An antibody Fv against a PqqD family protein

The surface covered by this antibody lies on a PqqD family protein from an Omnitrophica bacterium. It spans neighbouring helices, the edge of a sheet and connecting loops, and mixes hydrophobic with charged side chains. Every structure and outcome described here was predicted by computation, and none was measured.

Target sequence, possibly one domain of the protein: MISKRMCRNEAIAWNVIEDKAVLLDRAEGRAIILNEVGSYIWRSLDTKMAASEIIALVSQHFNSGNIRIEKDIRFFLDELLRRDLIRMEEG

Starting antibody: VH: QVQLVQSGSEVKKPGASVTVSCKASGYTFSDAIIHWVRQAPGQGLEWIGWIYPGDGETNYGQKFEDRVSMTRETSISTAYMELRSLRSDDTAVYYCLTRPSFYDQLNEYWGQGTLVTVSS VL: DIQMTQSPSTLSASVGDRVTITCRASQTVNNELAWYQQKPGKAPNILIYKASTLGNGVPARFSGGGSGTEFTLTISGLQPDDFATYYCQQTYSDTWTFGQGTKVEIK

Structure prediction before any mutation:
């Protein structure tokens, strides 16, 4: 079974300022500043990744392994998809 | 700035229900989970549960799962906590709060609290 | 549920003192431990999350330590504003639990 992979929407303007990702959310008309964990997820999408792979990377990198962080990450990814900041790719 | 504004205090009789509301402003409502916590007079803090505003998914503390319902109305950025079959030991200040996980501009914010008094 | 036990329940201290509050979990919570400060009539404020990370705007005299089942909150150079009740909280499990609180009083 192959989980669908996600990637950043190439049309989104963003940059890293002081190790934090700053994204332009045109739908909301504002900049989004991600924290350390959010920025790590965003930058990890240099490579197409499934949600399960992102969860594993975050859990390992931040020494976090509770079921709560998995739900939080899935919720975050769903919101990025809804805002068209990331997209599902075939993979 | 970010605010969570709760409904006013309530006086209830045993066996009744209460609903406490929590209106969020200053951020996109679906960006953070809403938690509910209570504090009985002179006592410590007790977690009740959470709701994901985006899809309405909930998780309740075992003590409360038979008596609590959490909902939200996304169009008005408002979360609700209903506690049923009230007892005198449900007298407490009830708080809503956010704890963001991924956004730098979102901190943990608490509502001002809602005193619910349950007495005969 | 994971039981969180704080010690001491009350401590008396003077401005300038170094105070340490201990929190013990009944099972491992890894680093998923937060500390709160609460003043009478006010909602709690987060001080520390993930055991040792300072919340935004929290003075540097607050520090957190420990992992697993044993955690500490240290206030170095106690200030008048620090006389309050402090709670630890685990966020490791699906159900959050708080310690019973430690009241820090002026001596």
């Amino acid at each position: 079974m192959i989980s669908k992979r996600m990637c950043r929407n190439e049309a989104i303007a963003w940059n890293v300022i002081e190790d934090k990702a700053v994204l332009l959310d045109r739908a909301e008309g504002r900049a989004i500043i991600l924290n350390e964990v959010g920025s790590y997820i965003w930058r990890s999408l240099d490579t197409k990744m499934a949600a399960s792979e992102i969860i594993a990377l975050v859990s390992q990198h931040f020494n976090s392994g509770n079921i709560r962080i998995e739900k939080d990450i899935r919720f975050f990814l769903d919101e990025l998809l809804r805002r068209d900041l990331i997209r599902m790719e075939e993979g | 700035q970010v605010q969570l504004v709760q409904s006013g205090s309530e006086v209830k009789k045993p066996g009744a229900s209460v609903t406490v509301s929590c209106k969020a402003s200053g951020y996109t409502f679906s960006d953070a989970i809403i938690h509910w916590v209570r504090q009985a007079p002179g006592q410590g803090l007790e977690w009740i549960g959470w709701i994901y505003p985006g899809d309405g998914e909930t998780n309740y503390g075992q003590k409360f799962e038979d008596r609590v319902s959490m909902t939200r109305e996304t169009s008005i950025s408002t979360a609700y906590m209903e506690l049923r079959s009230l007892r005198s030991d449900d007298t407490a200040v009830y708080y809503c709060l956010t704890r963001p996980s991924f956004y730098d501009q979102l901190n943990e914010y608490w509502g001002q609290g809602t005193l619910v008094t349950v007495s005969s | 549920d994971i039981q969180m036990t704080q010690s001491p329940s009350t401590l008396s201290a003077s401005v300038g003192d170094r105070v340490t509050i201990t929190c013990r979990a009944s099972q491992t919570v890894n680093n998923e431990l937060a500390w709160y400060q609460q003043k009478p009539g006010k909602a709690p404020n987060i001080l520390i999350y993930k055991a040792s990370t300072l919340g935004n705007g929290v003075p540097a005299r607050f520090s957190g330590g420990g992992s697993g089942t044993e955690f500490t909150l240290t206030i170095s150079g106690l200030q008048p504003d620090d006389f309050a009740t402090y709670y630890c909280q685990q966020t490791y499990s699906d159900t959050w639990t708080f310690g019973q609180g430690t009241k820090v009083e002026i001596k």

Numbering is sequential along each chain. Antibody residues carry VH or VL, and all others belong to the target. The starting design, which served as the initial lead, could not be placed on the target with confidence.

The first variant, VH Pro100Lys/Ser101Pro, ranked far better and became the current lead. CDR-H3 now had a defined position, with VH Lys100 forming a salt bridge to Glu79 and VH Pro101 resting against Asp72. The added charge and the shifted proline, which restricts the backbone, could both have helped.

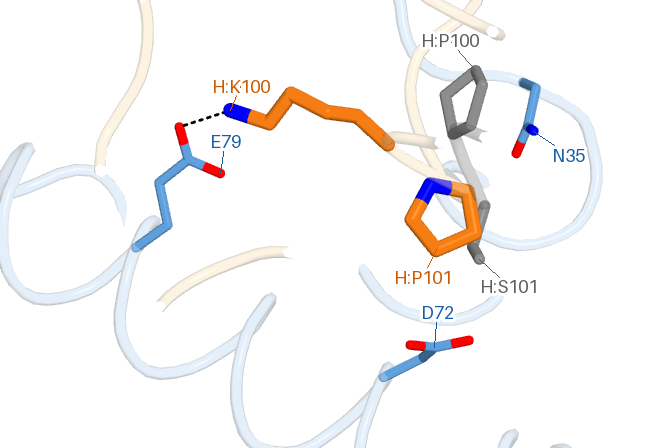
VH Pro100Lys/Ser101Pro beside Asn35, Asp72 and Glu79, with old side chains gray, new ones orange and target residues blue. The close-ups each come from a single predicted structure, whose polar contacts are dashed; some don't hold up in repeat predictions, and the text doesn't count them.

VL Tyr92Arg ranked about the same, so the lead stayed. In CDR-L3, the tyrosine had made a backbone hydrogen bond with Asn66, whereas arginine only grazed Gly65. That bond apparently mattered little.

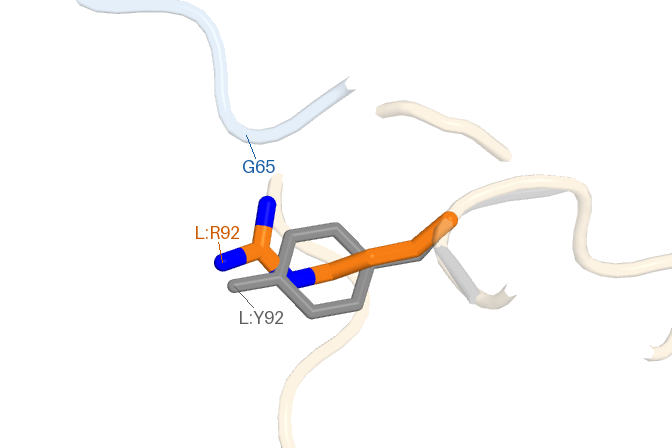
VL Tyr92Arg near Gly65, with the old binder laid onto the new pose.

VH Phe102Leu with VL Ser93Pro ranked far worse. VH Phe102 had nestled among Val37, Gly38, Ile41, Ile69, Asp72, Ile73 and Phe76, its backbone bonded to that of Asn35, while VL Ser93 only brushed Arg68. The variant had no reliable pose. Leucine may have underfilled the pocket, although the proline could also have distorted CDR-L3.

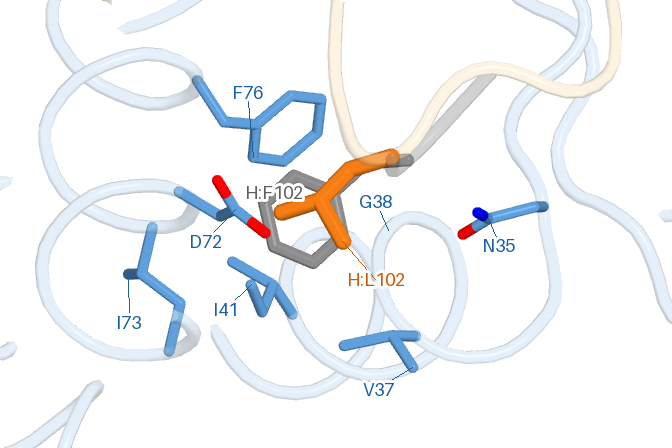
VH Phe102Leu among Asn35, Val37, Ile41, Ile73 and Phe76.

Next, VH Asp31Gly/Tyr103Phe with VL Trp96Tyr ranked worse. Glycine in CDR-H1 gave up a salt bridge to Arg82, though it also removed a like charge near Glu79. VH Phe103 still lay on Ile32, Leu34 and Phe76, but lacked the hydroxyl that had bonded to Glu79. VL Tyr96 kept contact with Arg68 and added a hydrogen bond. The lost polar contacts, including VH Asp55 with Lys71, may have outweighed the gains.

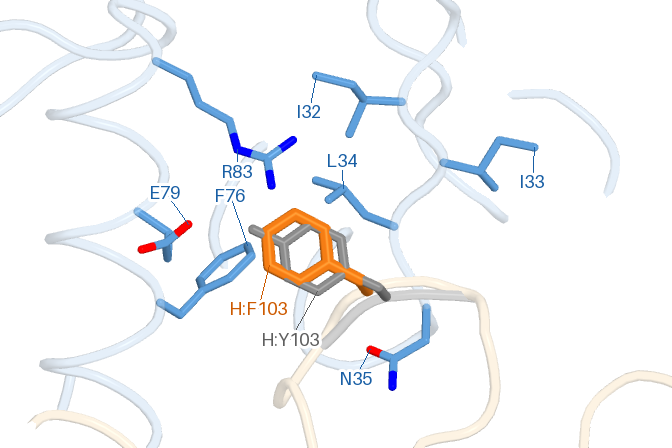
VH Tyr103Phe beside Ile32, Leu34, Phe76 and Glu79.

The single change VL Thr91Asp ranked better and gave a new lead. Threonine had made a backbone hydrogen bond with Arg68. Aspartate formed a salt bridge with that arginine and a backbone hydrogen bond with Asn66, while VH Trp50 and VH Tyr52 also came against Arg68. A negative charge probably suited this spot by holding the long, flexible arginine in place.

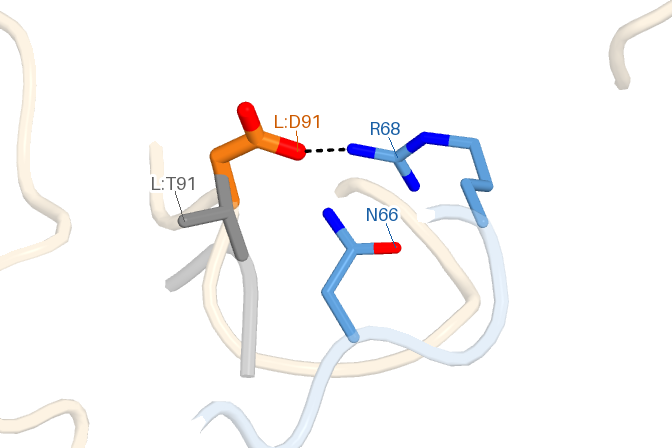
VL Thr91Asp with Asn66 and Arg68.

Combining VH Asp31Gly/Gln105Glu with VL Asn30Asp produced a variant that ranked far worse. The bridge to Arg82 went again, and VH Tyr52 lost its hold on Arg68 and Asp72, although several VH residues gained contact with Phe75. Neither new acid found a steady partner, and the residues they replaced had made little or no contact. The blame could not be pinned on one change.

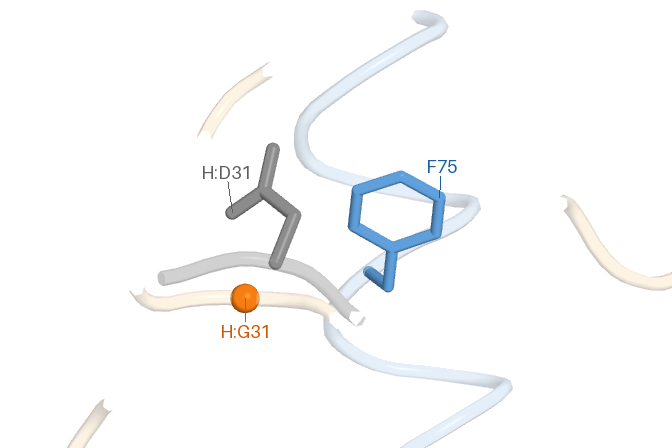
VH Asp31Gly near Phe75, with the old binder laid onto the new pose.

VH Asp104Glu with VL Asp91Glu, which lengthened each acid by one carbon, ranked worse. VH Glu104 preserved the salt bridge to Lys20 and the backbone pairing with Ile33. VL Glu91 made a backbone hydrogen bond with Arg68, but lost the salt bridge and the bond to Asn66. The contacts thus pointed to a poorer fit at VL 91.

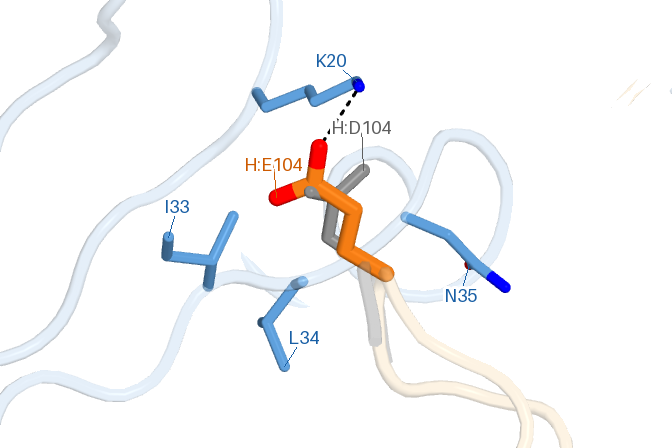
VH Asp104Glu beside Lys20, Ile33, Leu34 and Asn35.

With VH Asp55Gln/Asp104Lys, the design ranked far worse. The two aspartates had formed salt bridges with Lys71 and Lys20, respectively, and both bridges disappeared. VH Gln55 merely skimmed Asp78, and VH Lys104 kept its contacts with Ile33. Removing acids opposite target lysines, and making one of them positive, probably spoiled the charge match.

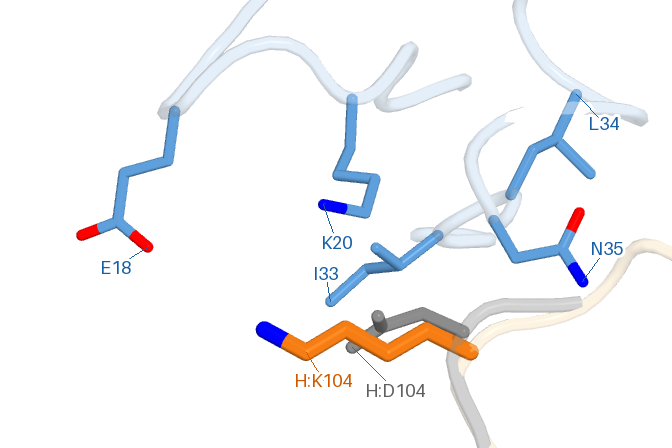
VH Asp104Lys near Glu18, Lys20 and Ile33.

VH Asp31Tyr/Arg99Tyr with VL Glu32Tyr ranked better, and all three changes were carried forward. VH Tyr31 traded the Arg82 bridge for packing against Met1, Arg74, Phe75 and Asp78, so that bridge was evidently dispensable. The other two positions had lacked steady contacts. Now VH Tyr99 lay against Asp72 and hydrogen-bonded to it, and VL Tyr32 bonded to the backbone of Phe62. Broader coverage may have offset the contacts VH Tyr52 lost with Arg68 and Asp72.

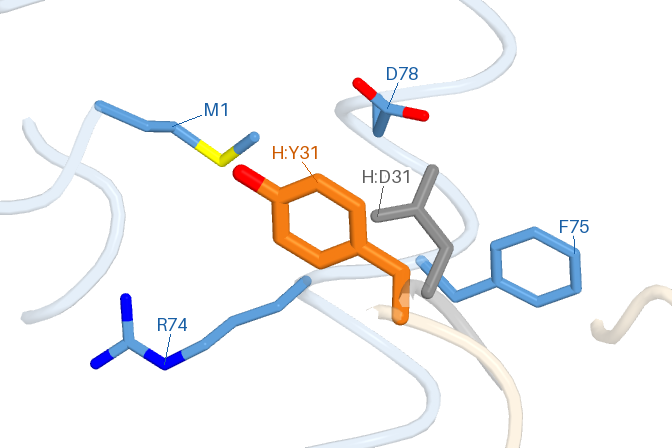
VH Asp31Tyr with Met1, Arg74, Phe75 and Asp78, with the old binder laid onto the new pose.

The pair VH Thr28Asn/Trp50Val ranked far worse. Asparagine kept the threonine's hydrogen bond to Asp78. In CDR-H2, however, tryptophan had lain against Ile67, Arg68 and Lys71, and valine made no lasting contact. Losing a broad ring, a good surface for long basic side chains to rest on, was the likelier cause.

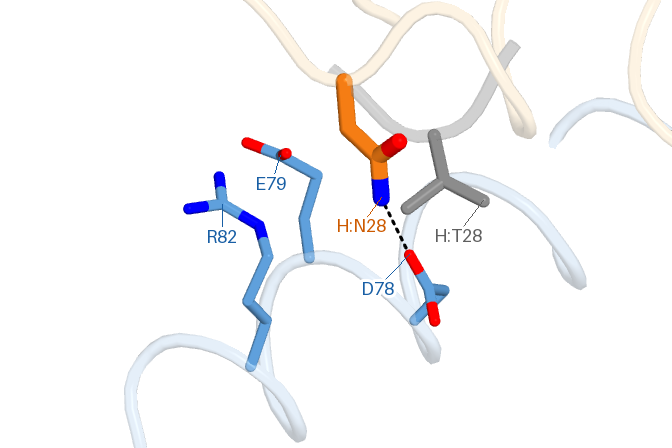
VH Thr28Asn near Asp78, Glu79 and Arg82.

VH Thr28Asn/Asn107Leu ranked better and took over as the lead. This time VH Asn28 lost the hydrogen bond to Asp78 and only lightly touched Phe75, Asp78 and Arg82. VH 107, in CDR-H3, had no steady target contact before or after. The contacts did not explain the gain.

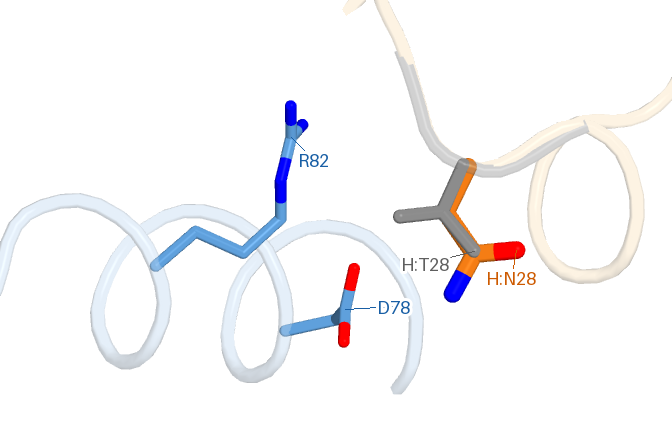
VH Thr28Asn near Asp78 and Arg82.

A variant carrying VH Tyr52His/Tyr103His ranked worse. VH His52 still leaned on Lys71, as the tyrosine had. VH His103, though, barely reached the strand, where tyrosine had packed against Ile32 and Leu34 as well as the nearby Phe76. The smaller, more polar ring probably suited this hydrophobic patch less well.

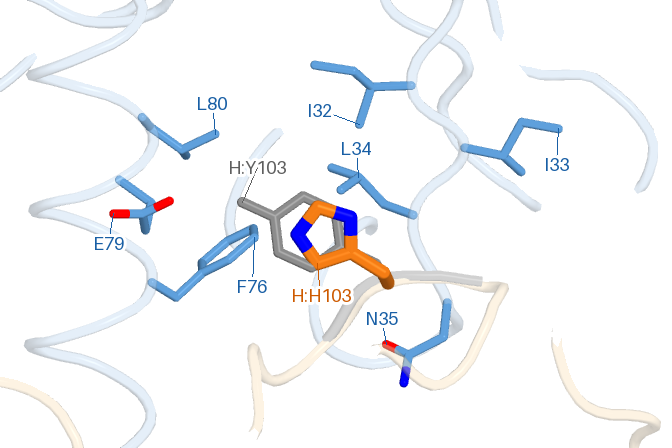
VH Tyr103His beside Ile32, Leu34 and Phe76.

On its own, VH Phe102Ile ranked far worse. Phenylalanine had filled the pocket between the helices, and with isoleucine the antibody could no longer be confidently placed. Together with the earlier leucine variant, this suggested that the pocket needed the size and flat shape of the ring, beyond simple hydrophobicity.

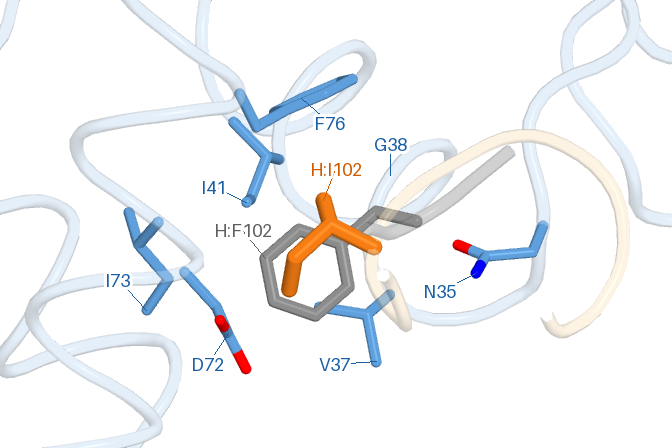
VH Phe102Ile among Asn35, Val37, Ile41, Ile73 and Phe76.

VL Tyr32Asp ranked level with the current lead, which was retained. By now this CDR-L1 tyrosine only grazed Phe62 and Ser64, and aspartate had no steady contact. The position seemed to contribute little.

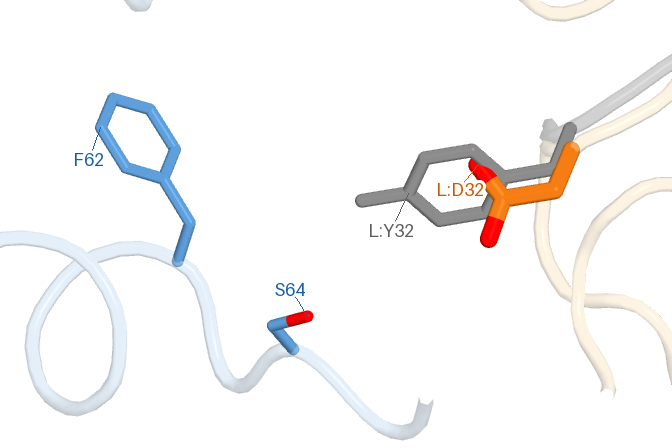
VL Tyr32Asp near Phe62 and Ser64.

VH Tyr27Phe with VL Tyr92Gly also ranked about the same and was not adopted. Either ring at VH 27 packed against Phe75, so the hydroxyl appeared unnecessary. VL Gly92 gave up contact with Gly65 and backbone pairing with Asn66 at no evident cost, in keeping with the earlier tolerance of arginine there.

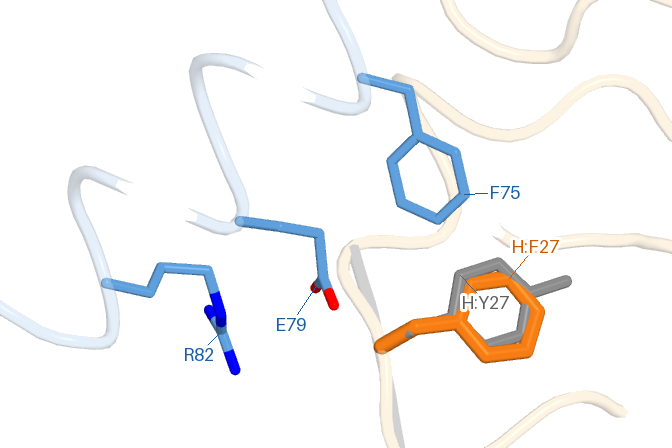
VH Tyr27Phe near Phe75, Glu79 and Arg82.

The best design overall was therefore the lead carrying VH Thr28Asn/Asp31Tyr/Arg99Tyr/Pro100Lys/Ser101Pro/Asn107Leu and VL Glu32Tyr/Thr91Asp. It ranked far better than the start and had a confidently predicted interface.

Its sequence: VH: QVQLVQSGSEVKKPGASVTVSCKASGYNFSYAIIHWVRQAPGQGLEWIGWIYPGDGETNYGQKFEDRVSMTRETSISTAYMELRSLRSDDTAVYYCLTYKPFYDQLLEYWGQGTLVTVSS VL: DIQMTQSPSTLSASVGDRVTITCRASQTVNNYLAWYQQKPGKAPNILIYKASTLGNGVPARFSGGGSGTEFTLTISGLQPDDFATYYCQQDYSDTWTFGQGTKVEIK

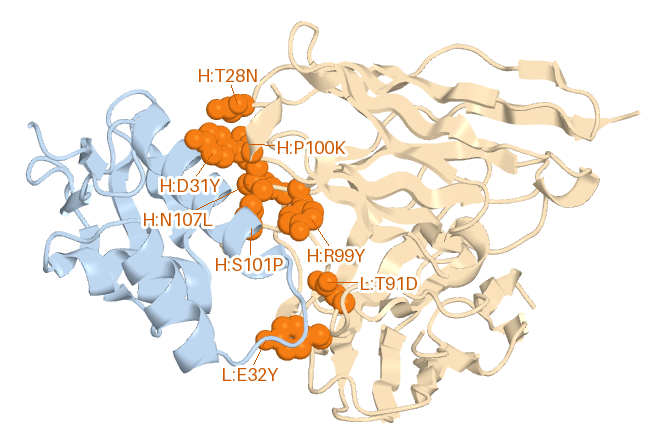
The whole final complex, with the target pale blue, the binder pale orange and side chains that differ from the start as orange spheres.

For this target, the predictions favored an interface built around CDR-H3. Phenylalanine at VH 102 filled the hydrophobic pocket, and tyrosine at VH 103 covered Ile32, Leu34 and Phe76. They were supported by VH Lys100 opposite Glu79, proline at VH 101, and VH Asp104 pairing with Lys20 and the backbone of Ile33. Around this core, the predictions favored a short acid at VL 91 for Arg68, tryptophan at VH 50 against Arg68 and Lys71, and tyrosines at VH 31 and VH 99 for Phe75 and Asp72. Only VH 102 and VL 91 among these were tested by single changes.

The predictions argued most clearly against isoleucine at VH 102. In combination with other changes, they also disfavored leucine there, glycine at VH 31, valine at VH 50, histidine or phenylalanine at VH 103, longer acids at VL 91 and VH 104, and the loss of acids facing the target's lysines. VL 32 and VL 92 appeared to leave the most freedom.